# Fitting an antibody to a helical face of a DUF3791 protein

A tyrosine projects from one helix of the DUF3791 domain-containing protein from Eubacteriales, with acidic side chains beside it. The starting antibody Fv surrounds this ring mainly with its heavy chain, while its light chain reaches across to a pair of target phenylalanines.

Target: MTDTLAFKAFCFEAYKAEKNLNGREAMRIFKEYGVLDYLGKFYDVLHTTGREYMIEDIDKFIEARKRA

Starting design: VH: EVQLVESGGGLVQPGGSLRLSCAASGFTLSSYIMHWVRQAPGKGLEWVASIRPSRGTIYYADSVKGRFTISADTSKNTAYLQMNSLRAEDTAVYYCARIPGYDSGGYSNGIYWGQGTLVTVSS VL: DIQMTQSPSSLSASVGDRVTITCRASQSIYFFLAWYQQKPGKAPKLLIYSASNLQSGVPSRFSGSRSGTDFTLTISSLQPEDFATYYCQQYYSSPYTFGQGTKVEIK

The two are predicted to dock like this:
């Protein structure tokens, strides 16, 4: 499993837990808004910010995509 | 060029207050996460607080919670640490730091530190 | 709070030696660990982030590794300029605690 893939898996589980979602709901959101591609593109920044701030980055990304 | 300049340190009595400033240049402060880290003379590093100005997201070390307030003024591109009810154990060099992030100028990969400002709490 | 226990507190080594510094977290912090170098009178300098990623501009003789909650900073061939104090920091959960530091002295 690559470092990027492990990072994406960690972010998914952390987001799911933070939002009190089941896996299906969390994956639907991640797929709908392209979160996994975002995490891959910005890996270099995101894995340096701390867990709490990283979840906030995911929220910001989803919010911006919802407005479209 | 990214620069951080701390100011506002000095001598203060126990129970007193000081406001530290971290003036940022070369990047838009509101787009990043800023930290304060302190180091008592001859001692190790202690993380103090962090802020993401764009979201107002703030965390504190337990040792300063309730006494210190981190903030940012985006119009001045400056972060602040308001320190109240100061104690002798707050004596330290205070550093501000910026971690990697993105702004309108693109990706900025690096952690930048100021040179520090000395706070001495003594009667 | 997550406690970071760093060892040794100090060490002496010769130029060319392999130096290993260990940091243990009191709970899982995954990859959220940084290593810093600090020279007297200077701000800390980032060496390693995310447990094993070498910061840009840092010599390749520095490396980081993780095994569970145990993290290791290695200097493969110690140089005179590596005389400094080294700190680990976790940033998994606030407060983002540092280890107590390791002072490296050149024999």
């Amino acid at each position: 499993m690559t470092d990027t893939l492990a990072f994406k898996a960690f972010c998914f589980e952390a987001y799911k837990a933070e939002k009190n979602l089941n896996g299906r709901e969390a994956m639907r959101i991640f797929k709908e808004y392209g979160v996994l591609d975002y995490l891959g593109k910005f890996y270099d920044v995101l894995h340096t910010t701390g867990r709490e701030y990283m979840i906030e980055d995911i929220d910001k990304f989803i919010e911006a995509r919802k407005r479209a | 060029e990214v620069q951080l300049v701390e100011s506002g340190g000095g001598l203060v009595q126990p129970g007193g207050s000081l406001r530290l400033s971290c003036a940022a240049s070369g990047f838009t402060l509101s787009s990043y996460i800023m930290h304060w880290v302190r180091q008592a003379p001859g001692k190790g590093l202690e993380w103090v607080a962090s802020i993401r100005p764009s979201r107002g997201t703030i965390y504190y070390a337990d040792s300063v919670k309730g006494r210190f307030t981190i903030s940012a003024d985006t119009s001045k591109n400056t972060a602040y640490l308001q320190m109240n009810s100061l104690r002798a154990e707050d004596t330290a060099v205070y550093y501000c730091a910026r971690i990697p992030g993105y702004d309108s100028g693109g990706y900025s990969n690096g952690i930048y530190w100021g040179q520090g400002t000395l706070v001495t709490v003594s009667s | 709070d997550i406690q970071m226990t760093q060892s040794p507190s100090s060490l002496s080594a010769s130029v060319g030696d392999r130096v290993t510094i260990t940091c243990r977290a009191s709970q899982s912090i995954y990859f959220f660990l940084a290593w810093y170098q600090q020279k007297p009178g200077k701000a800390p300098k980032l060496l390693i982030y995310s447990a094993s990623n070498l910061q840009s501009g840092v010599p390749s003789r520095f490396s980081g590794s993780r095994s569970g909650t145990d993290f290791t900073l290695t200097i493969s061939s110690l140089q005179p300029e590596d005389f400094a104090t080294y700190y680990c920091q976790q940033y998994y959960s606030s407060p983002y605690t540092f280890g107590q530091g390791t002072k490296v002295e050149i024999k």

Numbering is sequential along each chain, without an antibody numbering scheme. Every structure and outcome here comes from computation, with no affinity measured. Each candidate is built on the template, the best design so far.

## Candidate 1: light-chain F31W and Y91N

Light-chain Phe31 rests against target Phe7 and Phe10, and light-chain Tyr91 against target Thr48 and Gly50. With both mutations the design is more likely to bind, by the model, and becomes the template.

The tryptophan keeps both aromatic partners. The asparagine stays against target Gly50, hydrogen-bonds to the backbone of target Thr48 and pairs its own backbone with that of target Arg51. A small polar residue may suit this turn better than a ring, though either mutation could be responsible.

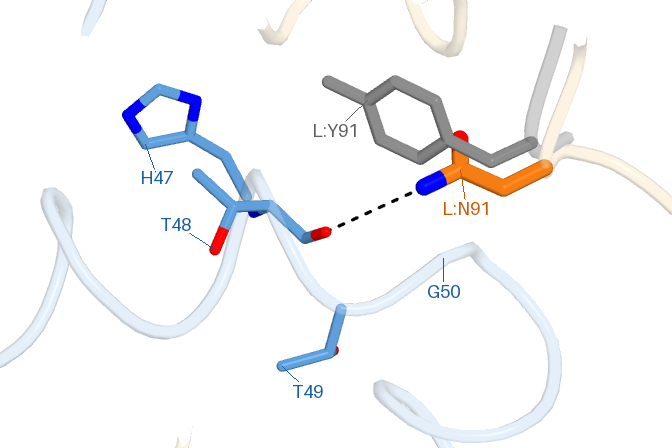
Light-chain Y91N, with the old side chain gray, the new one orange and target His47 through Gly50 blue. Throughout, dashed lines are the polar contacts of just the one model drawn; only those that persist from model to model count as bonds in the text.

## Candidate 2: heavy-chain R52H, light-chain Y92A and S93T

Heavy-chain Arg52 lies against target Tyr53, hydrogen-bonds to its backbone and forms salt bridges with target Glu56 and Asp57. Light-chain Tyr92 leans on target Arg51, which light-chain Ser93 only grazes. The model rates this candidate less likely to bind.

The histidine retains only the packing on target Tyr53. At target Arg51, the alanine keeps a backbone hydrogen bond but loses the packing, while the threonine adds a bond. The missing salt bridges probably outweigh that addition.

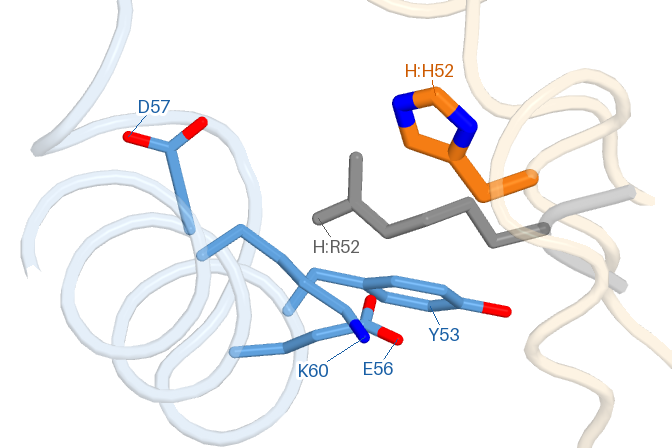
Heavy-chain R52H beside target Tyr53, Glu56, Asp57 and Lys60.

## Candidate 3: light-chain Y30F and F32H

Both original rings touch target Phe10, and light-chain Phe32 also covers target Gly50 and Arg51. Binding is predicted to be less likely.

Both replacements still reach target Phe10, but the histidine loses target Arg51, and heavy-chain Arg52 loses its hydrogen bond to the target backbone. A smaller, more polar ring may cover this patch less well.

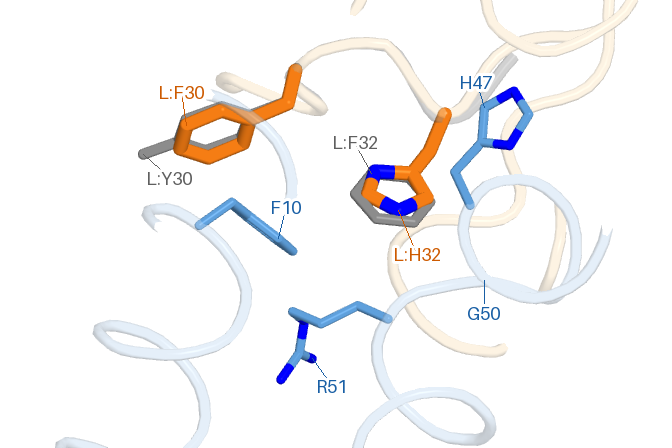
Light-chain F32H and Y30F with target Phe10, Gly50 and Arg51.

## Candidate 4: heavy-chain R55Y, light-chain Y92P and S93T

Heavy-chain Arg55 touches target Glu56, while light-chain Tyr92 and, faintly, Ser93 meet target Arg51. By the model, this combination is far less likely to bind.

The new tyrosine adds contact with target Lys60, and the threonine bonds to target Glu52. The proline keeps a backbone bond to target Arg51 without the packing, and light-chain Phe32 leaves target Gly50 and Arg51. Proline's rigidity plausibly disturbs how the light-chain loops sit.

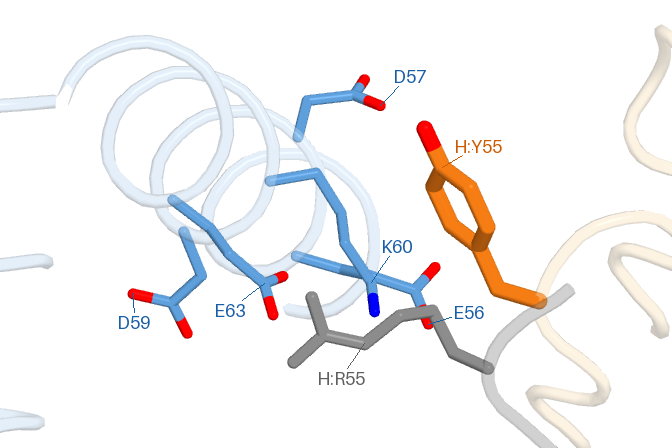
Heavy-chain R55Y near target Glu56, Asp57 and Lys60.

## Candidate 5: heavy-chain I99L, light-chain N91Y and Y96R

Heavy-chain Ile99 sits on target Thr49, light-chain Asn91 bonds to the surrounding turn, and light-chain Tyr96 bonds to target Glu52 while touching target Tyr53. The computed chance of binding falls sharply.

The arginine makes a salt bridge with target Glu52 and bonds to the backbone of target Thr49, a residue the leucine hardly reaches. Restoring light-chain Tyr91 removes the asparagine's hydrogen bonds, suggesting that a new charge pair cannot make up for a poorer fit at the turn.

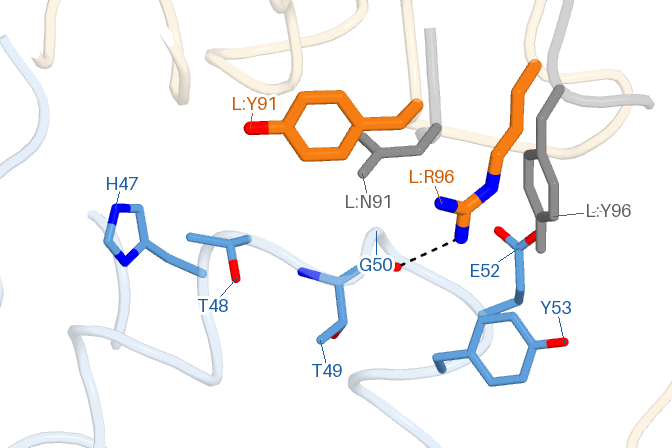
Light-chain N91Y and Y96R with target Thr48, Thr49, Glu52 and Tyr53.

## Candidate 6: heavy-chain R52F and Y107R, light-chain S94E

Heavy-chain Arg52 pairs with target Glu56 and Asp57, heavy-chain Tyr107 covers target Asp44 and Val45, and light-chain Ser94 hydrogen-bonds to target Glu52. The model finds this candidate far less likely to bind.

It cannot be placed reliably on the target, so there are no new contacts to read. Removing a charge partner and putting a glutamate beside target Glu52 are both plausible causes.

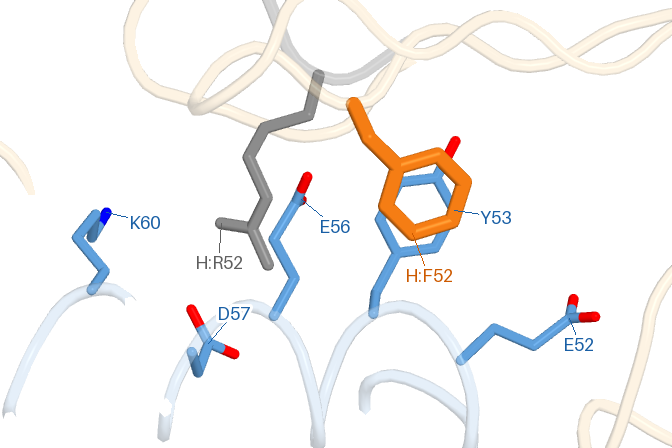
Heavy-chain R52F, laid onto the template's pose, with target Tyr53, Glu56 and Asp57.

## Candidate 7: heavy-chain R55F and T57N, light-chain S94A

Heavy-chain Arg55 touches target Glu56, heavy-chain Thr57 bonds to target Tyr53 and Glu56, and light-chain Ser94 holds target Glu52 through backbone and hydroxyl. The result is less likely to bind, by the model.

The asparagine reproduces the threonine's contacts, and the phenylalanine shifts to target Asp57 and Lys60. The cost may lie in the missing serine hydroxyl, or in heavy-chain Arg52 losing its salt bridge to target Glu56.

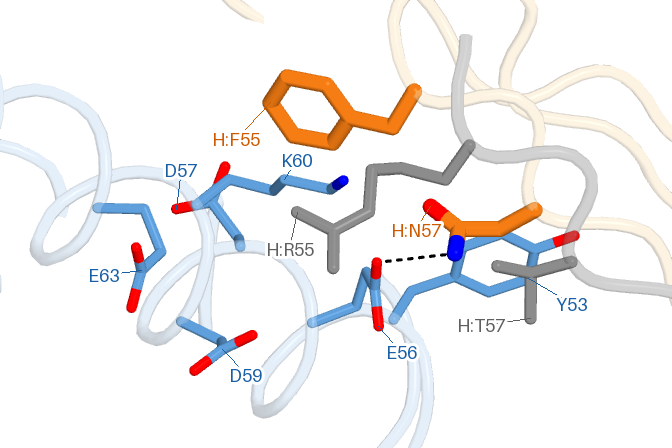
Heavy-chain T57N and R55F with target Tyr53, Glu56, Asp57 and Lys60.

## Candidate 8: heavy-chain I51L and Y102V, light-chain Y49G

Heavy-chain Ile51 grazes target Tyr53, heavy-chain Tyr102 touches target Phe42, and light-chain Tyr49, a framework residue, lies over target His47 and Thr48. Predicted binding becomes more likely, and all three mutations enter the template.

The valine meets target Phe42, Leu46 and Asp57, so a compact, branched side chain may fit this largely hydrophobic patch better. The leucine stays peripheral. The glycine makes no lasting contact, but light-chain Asn53 now bonds to target His47, perhaps using the vacated space.

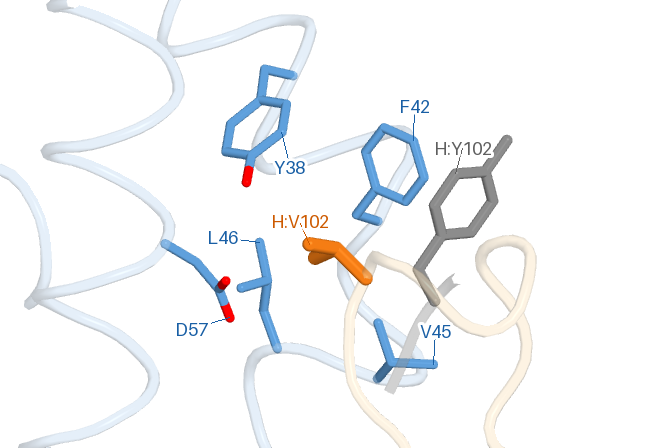
Heavy-chain Y102V among target Phe42, Val45, Leu46 and Asp57.

## Candidate 9: heavy-chain R52K and Y59W

Heavy-chain Arg52 bridges target Glu56 and Asp57, and heavy-chain Tyr59 flanks target Glu52 and Tyr53. The pair of mutations leaves the design far less likely to bind in the model.

Despite its charge, the lysine forms neither salt bridge. The tryptophan makes only glancing contact, and heavy-chain Thr57 loses target Tyr53. Arginine's broad guanidinium group may matter as much as its charge, although the bulky tryptophan could also be responsible.

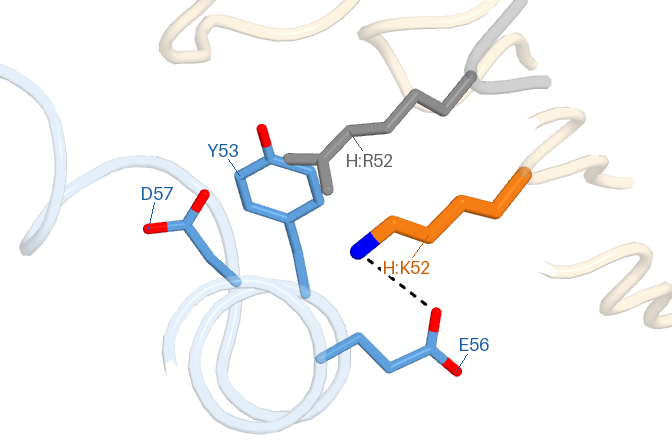
Heavy-chain R52K beside target Tyr53, Glu56 and Asp57.

## Candidate 10: heavy-chain S50R and I99L, light-chain N53K

Heavy-chain Ser50 hydrogen-bonds to target Tyr53, heavy-chain Ile99 now just brushes target Thr49, and light-chain Asn53 bonds to target His47. The model makes binding much less likely.

The lysine finds a salt bridge with target Asp44, and the leucine changes little. The arginine loses target Tyr53, while heavy-chain Val102 leaves target Leu46 and Asp57. There is probably too little room for a long side chain in the serine's place.

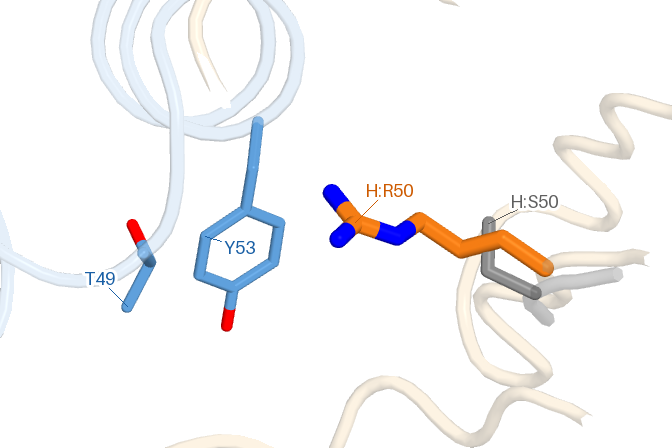
Heavy-chain S50R with target Thr49 and Tyr53.

## Candidate 11: heavy-chain V102M, light-chain N91H

Heavy-chain Val102 sits against target Phe42, Leu46 and Asp57, and light-chain Asn91 bonds to the backbone of target Thr48. This candidate is modelled as less likely to bind.

The methionine keeps the valine's partners, adding target Tyr38 and a backbone bond to target Asp57. The histidine loses the bond to target Thr48, which may be worth more than the extra packing.

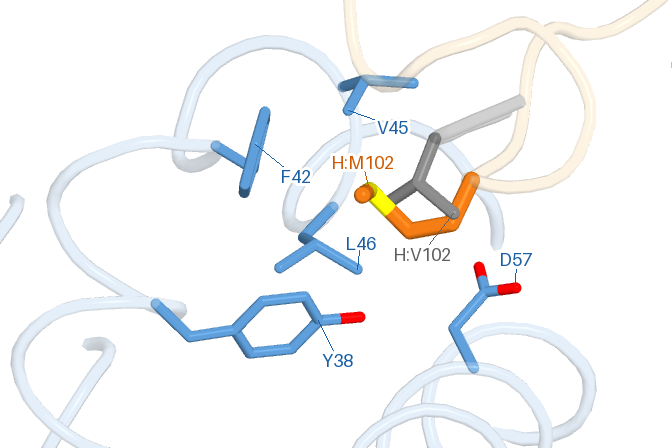
Heavy-chain V102M among target Tyr38, Phe42, Leu46 and Asp57.

## Candidate 12: heavy-chain D103K and G106T, light-chain Y30L

Heavy-chain Asp103 forms a salt bridge with target Lys60, heavy-chain Gly106 skims target Phe42 and Val45, and light-chain Tyr30 touches target Phe10. The predicted likelihood of binding drops.

None of the replacements holds a steady contact. Losing both a charge pair and aromatic packing is the likely explanation.

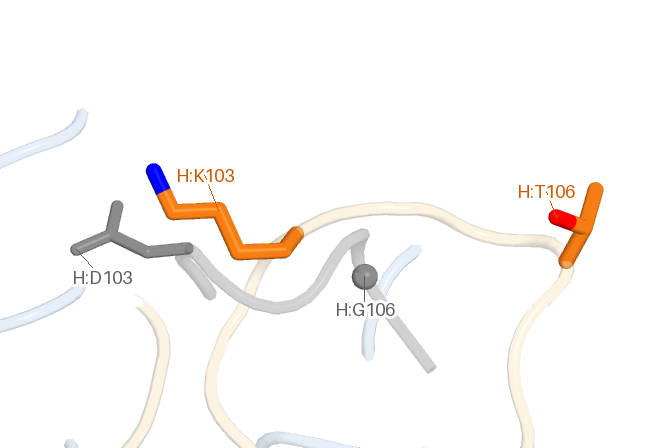
Heavy-chain G106T and D103K, with the template laid onto the new pose and no target residue close enough to draw.

## Candidate 13: heavy-chain S50F, light-chain S94N

Heavy-chain Ser50 hydrogen-bonds to target Tyr53, and light-chain Ser94 to target Glu52. Enlarging both makes the design far less likely to bind, by the model.

No dependable pose emerges. Crowding around these adjacent target residues is a reasonable guess, but there are no contacts to confirm it.

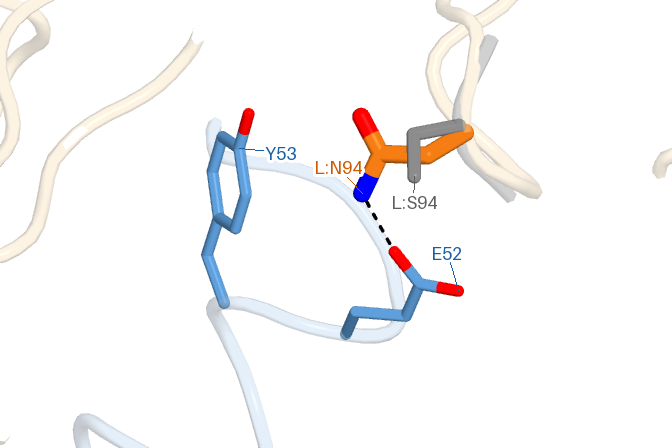
Light-chain S94N with target Glu52 and Tyr53.

## Candidate 14: heavy-chain R55L, light-chain N53D and S93N

Heavy-chain Arg55 lies against target Glu56 and Lys60, light-chain Asn53 bonds to target His47, and light-chain Ser93 grazes target Arg51 and Glu52. The model judges this candidate more likely to bind, so it becomes the template.

The leucine keeps target Glu56, the aspartate keeps the bond to target His47, and the new asparagine bonds to target Arg51. Heavy-chain Arg52 regains its bond to the backbone of target Tyr53, though light-chain Ser50 loses one to target His47. Removing positive charge near target Lys60 may help, as may the added bonds.

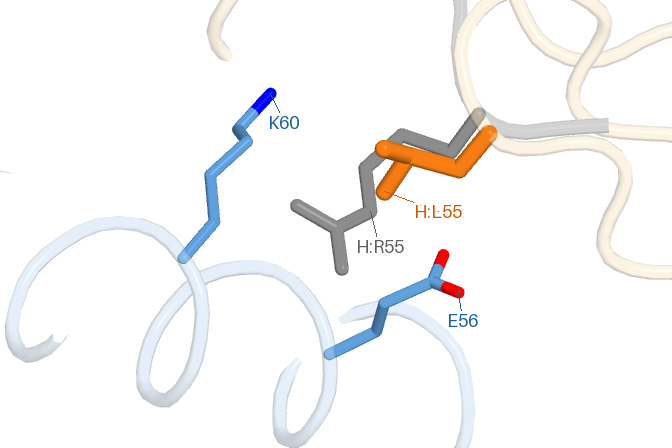
Heavy-chain R55L beside target Glu56 and Lys60.

## Candidate 15: heavy-chain R52L and Y59F, light-chain Y30E

Heavy-chain Arg52 engages target Tyr53, Glu56 and Asp57, heavy-chain Tyr59 flanks target Glu52 and Tyr53, and light-chain Tyr30 meets target Phe10. Binding is computed to be far less likely.

The phenylalanine and glutamate keep their predecessors' partners, but the leucine retains only packing on target Tyr53. Heavy-chain Asp103 also loses its pairing with target Lys60, so lost salt bridges probably explain much of the fall.

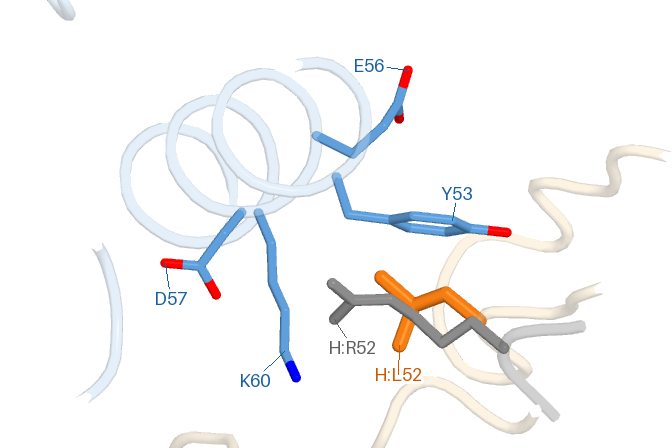
Heavy-chain R52L with target Tyr53, Glu56, Asp57 and Lys60.

## The resulting design

Candidate 14 is the best overall, carrying heavy-chain I51L, R55L and Y102V with light-chain F31W, Y49G, N53D, Y91N and S93N. By the model it is far more likely to bind than the starting design, and its predicted interface is moderately confident.

Final design: VH: EVQLVESGGGLVQPGGSLRLSCAASGFTLSSYIMHWVRQAPGKGLEWVASLRPSLGTIYYADSVKGRFTISADTSKNTAYLQMNSLRAEDTAVYYCARIPGVDSGGYSNGIYWGQGTLVTVSS VL: DIQMTQSPSSLSASVGDRVTITCRASQSIYWFLAWYQQKPGKAPKLLIGSASDLQSGVPSRFSGSRSGTDFTLTISSLQPEDFATYYCQQNYNSPYTFGQGTKVEIK

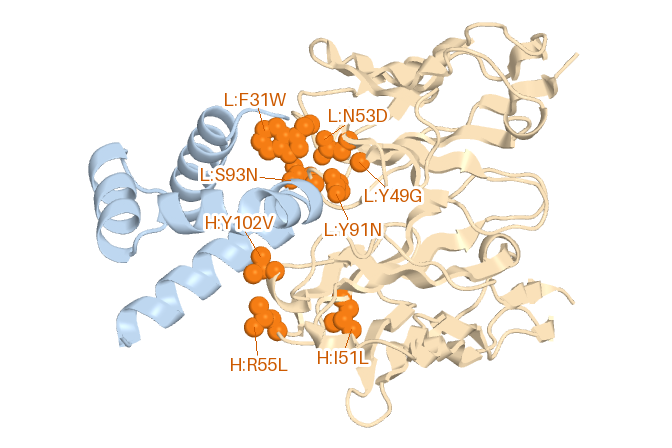
The final complex, with the target pale blue, the binder pale orange and side chains that differ from the start as orange spheres.

## What this target wants from a binder

Mutations always come in groups here, so preferences at single positions are inferences. The predictions favor enclosing target Tyr53 with a small heavy-chain Ser50, aromatic heavy-chain Tyr59 and light-chain Tyr96, and heavy-chain Arg52, which also reaches target Glu56 and Asp57. Along target Thr48 to Glu52, they favor compact hydrogen-bonding residues, notably light-chain Asn91 and Ser94.

Around this polar center, the predictions favor rings at light-chain positions 30 to 32 and 92 over target Phe7, Phe10 and Arg51. On the heavy chain, they favor valine at 102 against target Phe42 and Leu46, aspartate at 103 opposite target Lys60, and leucine at 55.

They argue against replacing heavy-chain Arg52, even with lysine, against enlarging heavy-chain Ser50 or light-chain Ser94, and against giving up hydrogen bonds at the target's turn for extra packing or a salt bridge elsewhere.